# Nanobody variants against a DUF721 domain-containing protein

This site on a DUF721 domain-containing protein from the Bacteroidota/Chlorobiota group poses a mixed chemical problem. Isoleucines and valines lie among lysines and arginines, where a β-sheet meets helices. A binder has to cover nonpolar surface while accommodating charges and backbone groups that would otherwise face water.

Target sequence: MKHIDTKSRINKTLCLKEELESFMNYIGLDSKMQELKIIEIWNECVGDAISNYSTPVGIRKNKLIVKAENAAWRYELSLKKEEIINNLNKKLKNKIIREIIFV

Starting nanobody: QLQLVESGGGLVQAGGSMRLSCAASGTISRYEVGWHRQAPGKQRELVARIILDNTKYDDSVKGRFTISRDNTKNTVYLQMNSLKVEDTAVYYCAAAEITFEPDREDPDYWGQGTQVTVSS

Backbone model:
């Protein structure tokens, strides 16, 4: 009687997580949490100086959309785009982001 | 569910201008919206798309077509100038929501299409 079905307990935990995420999406809380997570990762990747003048505003497919304070910041950040993408994907532990669009 | 309705198509002579409209059933400010076209016997191709204030155009229409968005009317426009016979196609509006989930892929919403015919 030593083998308690560990898969069943893991599946229950995953089901509760899915129900919580579904409820959070229903009231919009999950979207805000994801926004804050992406903003935090951005700040870690680019540092305080850059993050004071830029912020992620969304993701579309493999494109991260970042609002920069002005055209000068858009240009300067665009020059570092490949470096930033590599750092973002390292933090995300996936090669999810292939492009950054500055708006 | 977001619904899209295209309008403004028709017959126009080469060199002329035409404006297409894509009216959405709801708020589109947080959507990528694109115009696609499909000529007879050809595959559907992206013509222009807009994400917030960022626009992108196919090389074949760059300088002649302008995509724009009016968020107060939930409408996206395609202004087509200097039309060529090669621009003849059914034009489709497509939209997909911008999210904050890096591994999520939402389905595109498509309109029914509007015919644009450019005569010589």
């Amino acid at each position: 009687m030593k083998h308690i079905d560990t898969k069943s307990r893991i599946n229950k935990t995953l089901c509760l997580k899915e129900e919580l995420e579904s409820f959070m999406n229903y009231i919009g809380l999950d979207s805000k949490m994801q926004e804050l997570k992406i903003i935090e990762i951005w700040n870690e990747c680019v540092g305080d100086a850059i993050s004071n003048y830029s912020t992620p505003v969304g993701i579309r497919k493999n494109k991260l959309i970042v609002k920069a304070e002005n055209a000068a910041w858009r240009y300067e950040l665009s020059l570092k785009k490949e470096e930033i993408i590599n750092n973002l994907n390292k933090k995300l532990k996936n090669k999810i982001i292939r492009e950054i669009i500055f708006v | 569910q977001l619904q899209l309705v295209e309008s403004g198509g028709g017959l126009v002579q080469a060199g002329g201008s035409m404006r297409l409209s894509c009216a959405a059933s709801g708020t589109i400010s947080r959507y990528e919206v694109g115009w696609h076209r499909q000529a007879p016997g050809k595959q559907r191709e992206l013509v222009a798309r807009i994400i917030l204030d960022n626009t992108k155009y196919d090389d074949s229409v760059k300088g002649r077509f302008t995509i724009s968005r009016d968020n107060t009317k939930n409408t996206v426009y395609l202004q087509m100038n200097s039309l060529k016979v090669e621009d003849t196609a059914v034009y489709y509006c497509a939209a997909a929501e911008i999210t904050f989930e890096p591994d999520r892929e939402d389905p595109d919403y498509w309109g029914q299409g509007t015919q644009v015919t450019v005569s010589s």

Every structure and binding outcome here is computed, not measured. Numbering runs sequentially along each chain, without an antibody scheme. Each variant is compared with the parent sequence, the best design so far, and only improvements are carried forward.

## 1. D103M/D106K

In the binder's CDR3, D103 only grazes target I96, and D106 target R60. In our computational screen, D103M/D106K is predicted to weaken binding. No reliable pose emerges, but trading two acids for a methionine and a lysine probably suits this basic surface poorly.

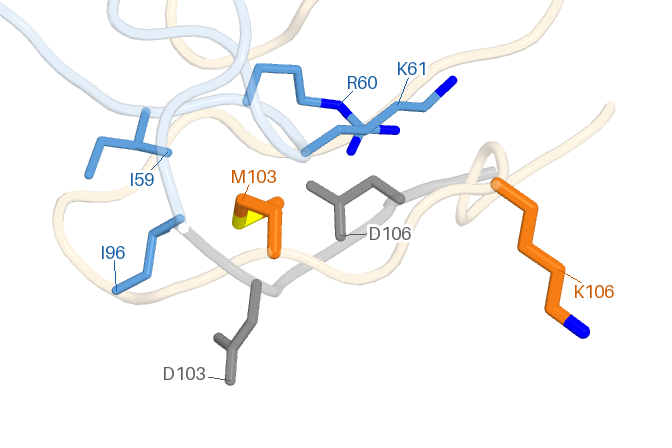
D103M/D106K near target I59, R60, K61 and I96, with old side chains gray, new ones orange and target residues blue. Throughout, dashed lines are the polar contacts of just the one model drawn; the text follows the consensus of the predictions, so the two can differ.

## 2. A96Y

A96, at the base of CDR3, makes marginal contact with target R60. Variant A96Y is classed as lowering predicted affinity. The tyrosine does lie against R60, so its bulk may disturb an arginine that already pairs with binder E32 and D108.

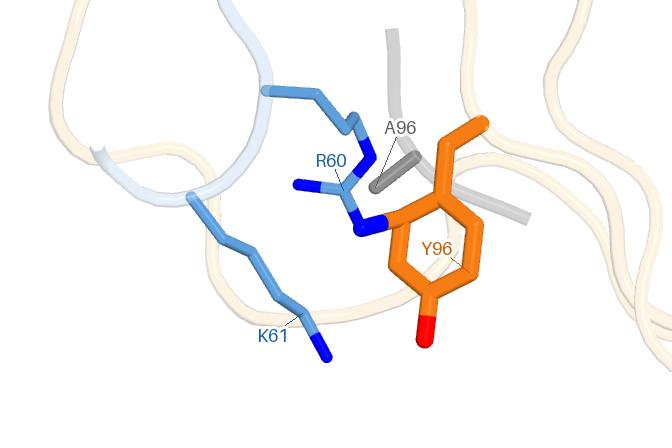
A96Y beside target R60 and K61.

## 3. F100N

F100 of CDR3 sits between target helix residues Q34 and E35 and strand residues V57 and G58. Under F100N, the interface is expected to become much weaker. The variant cannot be placed with confidence; a small amide presumably cannot replace a ring spanning helix and strand.

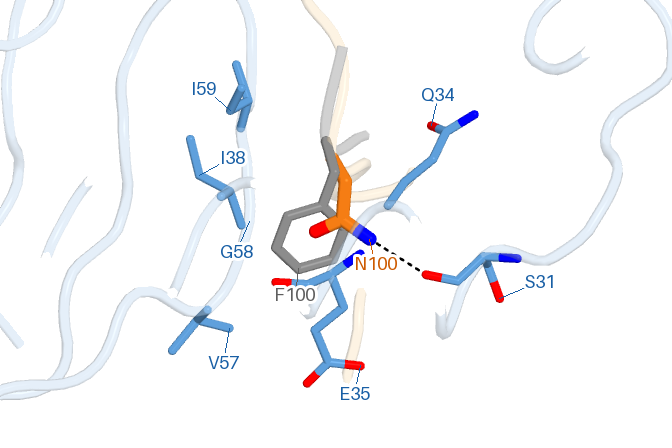
F100N among target Q34, E35, I38, V57 and G58.

## 4. T99M

T99 of CDR3 shares a main-chain hydrogen bond with target I59. The modelled interface for T99M is likely worse than that of the parent sequence. Its pose is uncertain. Methionine could make the same bond, so β-branched threonine may help by keeping the backbone extended.

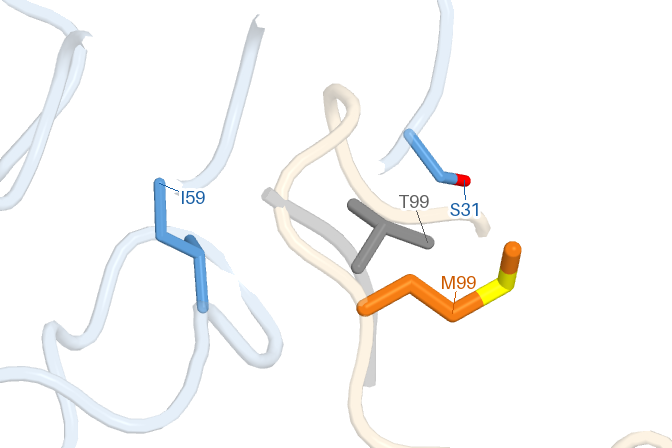
T99M near target S31 and I59.

## 5. N54Q

N54 of CDR2 rests against target I101. Our screen predicts that N54Q weakens binding. Glutamine contacts target V103 instead, suggesting that the extra methylene moves the amide away from where it fits.

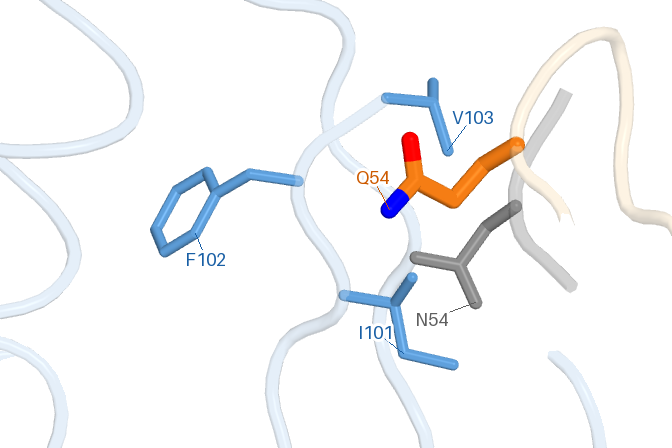
N54Q beside target I101, F102 and V103.

## 6. R49K

R49 of CDR2 lies near another positive charge, target K63. Variant R49K is rated as sharply lowering predicted affinity. There is no trustworthy pose, and the parent's contacts do not explain the loss, since the charge is unchanged.

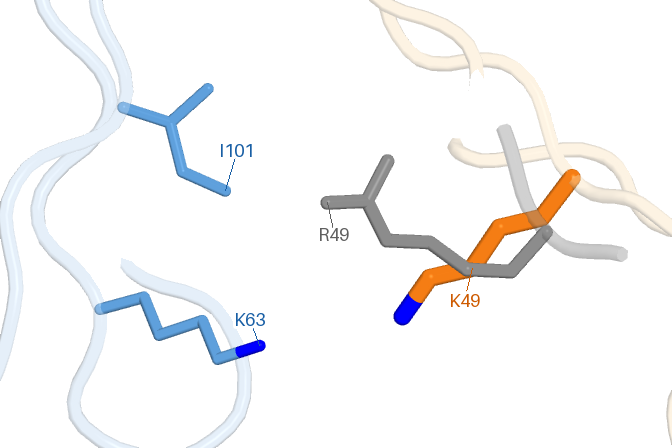
R49K near target K63 and I101.

## 7. D53A

D53 of CDR2 just brushes target V103. With D53A, the interface is expected to weaken. The binding geometry is unresolved, and so slight a contact explains little. The aspartate may instead support the CDR2 turn.

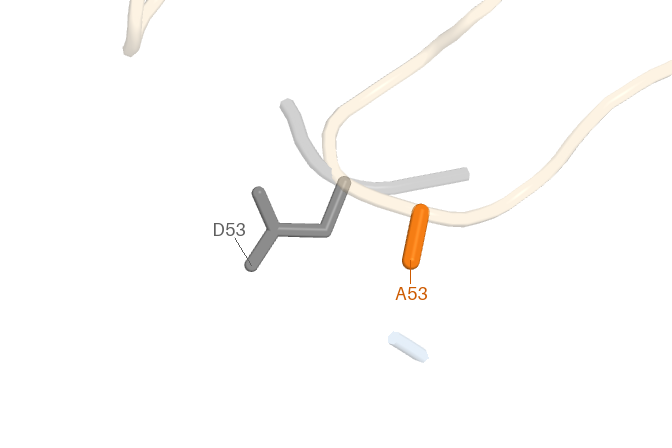
D53A, with no target residue close enough to draw.

## 8. R30V/P102L

R30 of CDR1 hydrogen-bonds to the backbone of target V57, while P102 of CDR3 leans on target I59 and I96. The computed interface for R30V/P102L is likely poorer than the parent's. With two mutations and no dependable pose, the loss cannot be assigned to either.

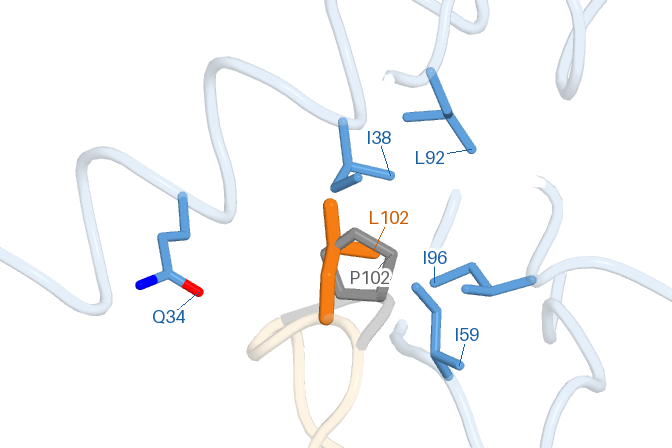
P102L among target Q34, I38, I59, L92 and I96.

## 9. P102F

Here binder P102, against target I59 and I96, changes alone. In the screen, P102F is predicted to strengthen binding, and it joins the parent sequence. The ring keeps both contacts and reaches target I38, L92 and I97. It probably fills a hydrophobic patch that proline only partly covers.

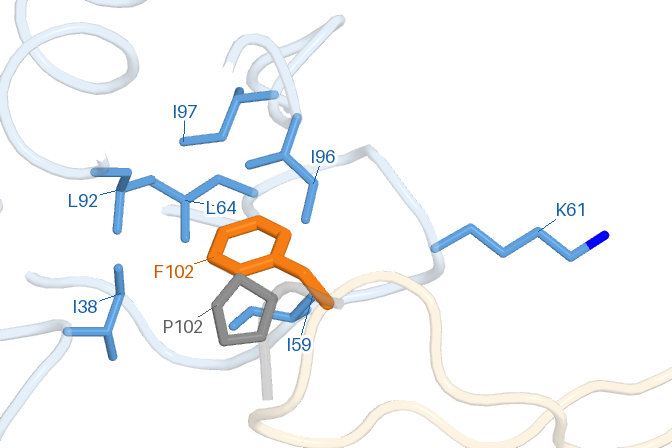
P102F among target I38, I59, L92, I96 and I97.

## 10. F100S

In the new parent, binder F100 touches target I38 as well as Q34, E35, V57 and G58. Variant F100S is classed as greatly reducing predicted affinity. Serine retains only the E35 contact, apparently being too short to bridge helix and strand.

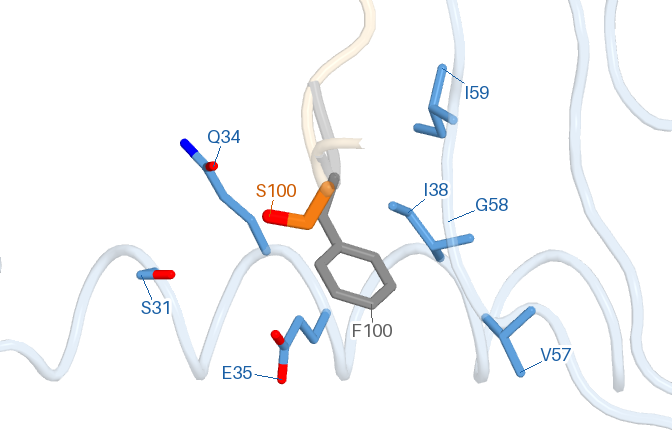
F100S among target Q34, E35, I38, V57 and G58.

## 11. F100N

F100N replaces the same bridging ring, this time with binder F102 present. Under this mutation, the modelled interface becomes weaker. Asparagine hydrogen-bonds to target S31 and stays against Q34 and E35, but loses I38, V57 and G58. The polar bond seems not to repay the lost packing.

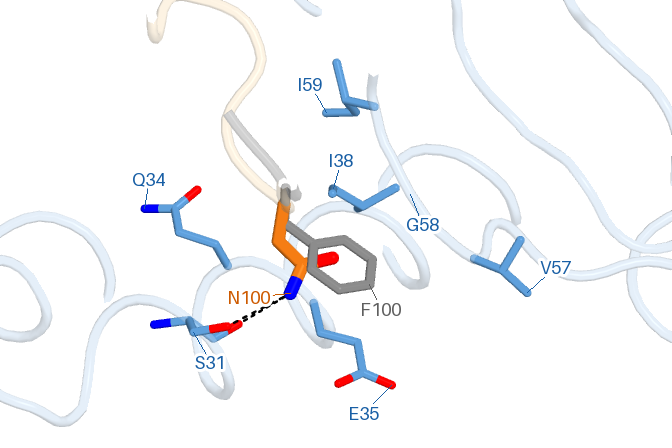
F100N near target S31, Q34, E35, I38 and V57.

## 12. F102H

Binder F102 occupies the patch formed by target I38, I59, L92, I96 and I97. The predicted interface for F102H is likely worse than the parent's. Histidine finds no stable contact, probably because its ring is too polar for these aliphatic neighbours. Elsewhere, binder F100 and E101 gain contacts with target P56 and S31, respectively, but binder N54 loses a hydrogen bond to the target backbone and D108 its salt bridge to target R60.

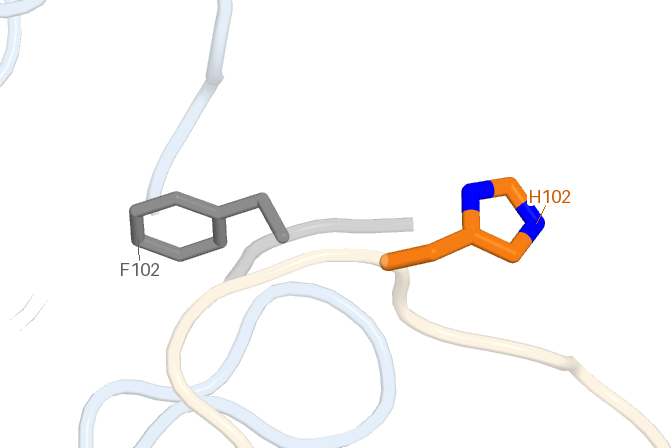
F102H, with the old binder laid onto the new pose and no target residue near enough to draw.

## 13. F100W

F100W changes the binder ring lying across target Q34, E35, I38, V57 and G58. Our screen predicts stronger binding, and the mutation is carried forward with P102F. Tryptophan keeps those contacts and adds target P56, while binder F102 trades target I38 and L92 for N62. The larger indole likely covers the helix–strand junction more fully, consistent with the losses for serine and asparagine.

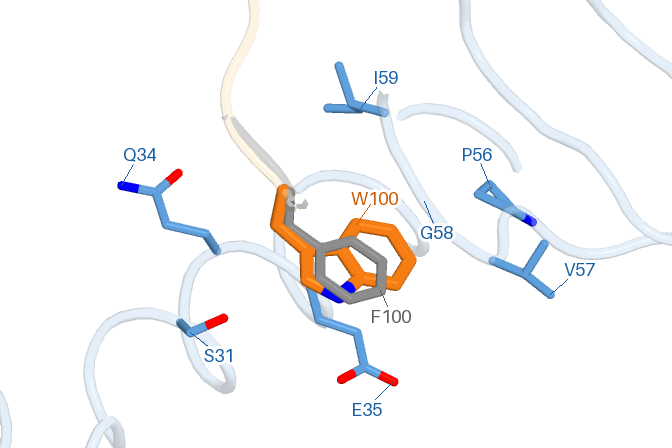
F100W among target Q34, E35, P56, V57 and G58.

## 14. E32D/P107Y

E32 of CDR1 lies against target R60 and forms a salt bridge with it; P107 of CDR3 has no persistent target contact. Variant E32D/P107Y is rated as enhancing predicted affinity, and both mutations enter the parent sequence.

Aspartate preserves the R60 interactions, and tyrosine settles against target K61. Binder W100 gains target I59, binder F102 regains target I38, and binder K56 approaches target K63. In exchange, binder D103 lets go of target K61 and I96, and binder D108 loses its salt bridge. A ring along the lysine's methylenes could help, as could a shorter, less flexible acid, but neither is tested alone.

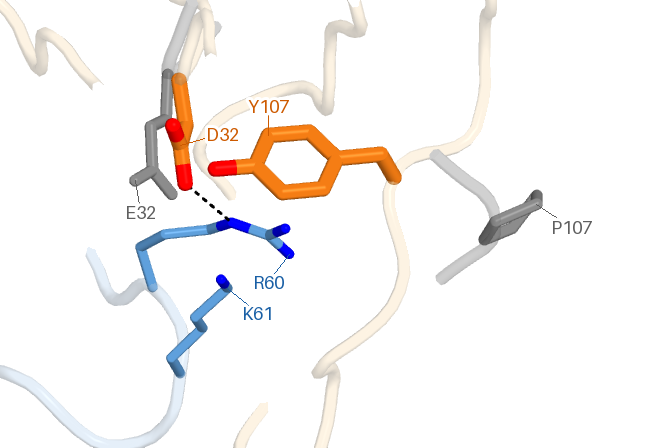
E32D/P107Y beside target R60 and K61.

## 15. R49L/D106Y

Binder R49 sits near target K63, and binder D106 now hydrogen-bonds through its backbone to target R60. The computed interface for R49L/D106Y is likely far worse than the parent's. Leucine makes no lasting contact. Tyrosine keeps the backbone bond, but hydrogen bonds from binder D103 to target N62 and from binder E105 to target R60 disappear. Together with R49K, this suggests a structural role for the arginine, though D106Y may also unsettle CDR3.

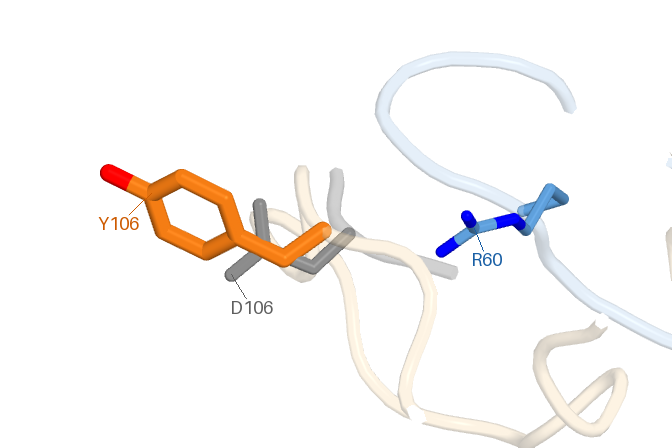
D106Y beside target R60.

## 16. R30Y/W100E

Binder R30 bonds to the backbone of target V57. Binder W100 covers target Q34, E35, I38 and P56 through I59, and its backbone bonds to Q34. In the screen, R30Y/W100E is predicted to weaken binding severely. No convincing pose is found. Burying a carboxylate in place of the indole is a plausible cause, although R30Y may contribute.

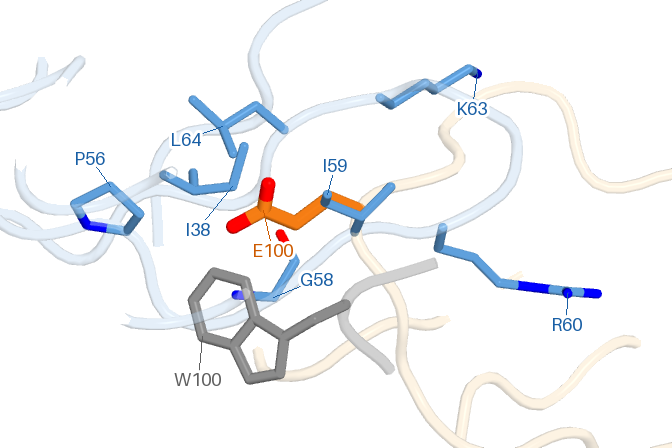
W100E, laid onto the earlier design's pose, near target I38, P56, G58 and I59.

## 17. R30F/K56Q

This pair replaces binder R30, bonded to target V57, and K56 of CDR2, near target K63. Variant R30F/K56Q is classed as roughly preserving predicted affinity, so the parent stays. Phenylalanine rests on V57, and glutamine hardly reaches K63. The arginine's hydrogen bond appears replaceable, perhaps offset by the new packing or by reduced repulsion.

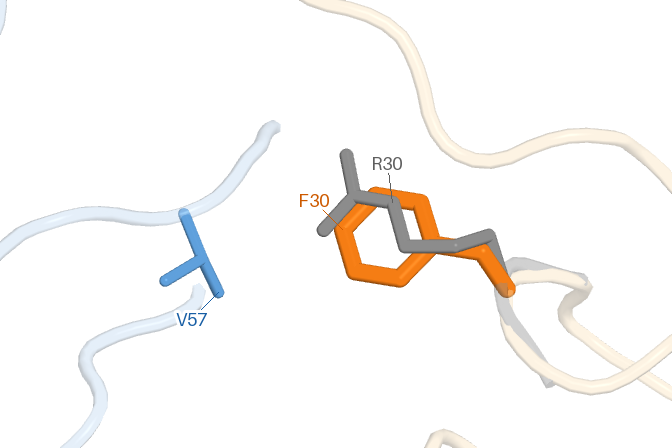
R30F beside target V57.

## 18. R30Y/I98H

Binder R30, with its bond to target V57, now changes alongside I98 of CDR3, which covers target G58 and I65. Under R30Y/I98H, the interface is expected to become far weaker. The complex cannot be modelled reliably. Since the previous variant tolerates a ring at position 30, suspicion falls on a polar histidine facing nonpolar surface, though it is not isolated.

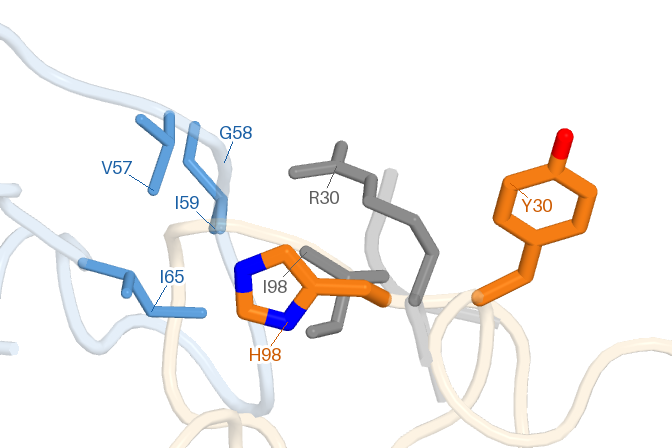
R30Y/I98H, laid onto the earlier design's pose, near target V57, G58, I59 and I65.

## 19. N54G

Binder N54 still lies against target I101. The modelled interface for N54G is likely worse than the parent's. Glycine only skims target V103. Binder R49 moves away from target K63, binder D103 switches its backbone bond from target N62 to K61, and binder R104 loses its bond to target R60. Lost packing and a looser loop may be responsible; with N54Q, this suggests that asparagine's length suits the spot.

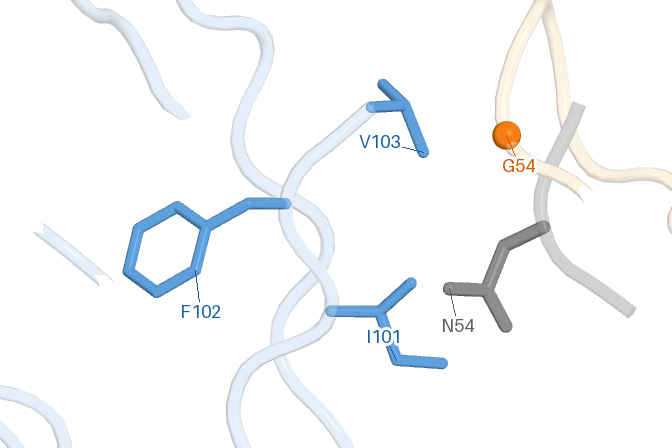
N54G beside target I101, F102 and V103.

## The resulting design

The best design carries E32D/F100W/P102F/P107Y. It is predicted to bind far better than the starting nanobody, and its interface is modelled with confidence.

Final sequence: QLQLVESGGGLVQAGGSMRLSCAASGTISRYDVGWHRQAPGKQRELVARIILDNTKYDDSVKGRFTISRDNTKNTVYLQMNSLKVEDTAVYYCAAAEITWEFDREDYDYWGQGTQVTVSS

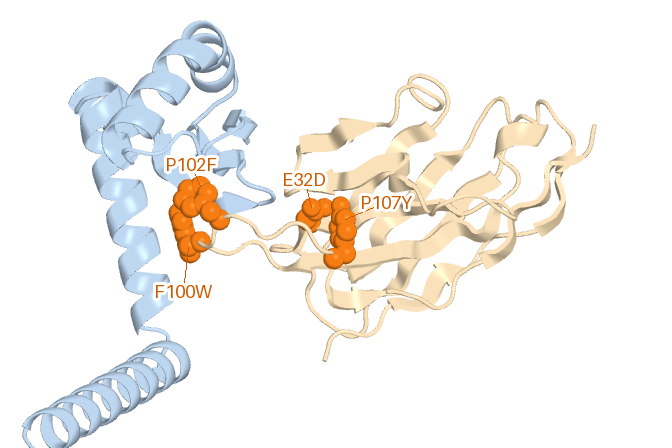
The whole final complex, with the target pale blue, the binder pale orange and side chains that differ from the start as orange spheres.

## What this target wants from a binder

The predictions favor two large hydrophobic rings in CDR3: tryptophan at 100, bridging the target's helix and its P56–I59 strand, and phenylalanine at 102, against target I38, I59, I96 and I97. Beside them, they favor keeping nonpolar I98 over target G58 and I65, and T99 paired with the backbone of target I59.

Around target R60, the preferred design places an acid at binder position 32 and backbone hydrogen bonds from residues 104 to 106. Binder E105 pairs with target R98, and Y107 lies on target K61, although D32 and Y107 are supported only as a pair. In CDR2, the predictions favor retaining R49, D53 and N54, while binder positions 30 and 56 tolerate at least one joint change.

They disfavor small or polar side chains at binder position 100, histidine at 102, tyrosine at 96, and replacing both acids with D103M/D106K. They also caution against removing a residue just because its contact looks unfavorable: binder R49 sits by a like charge, yet both variants that replace it are predicted to bind far more weakly.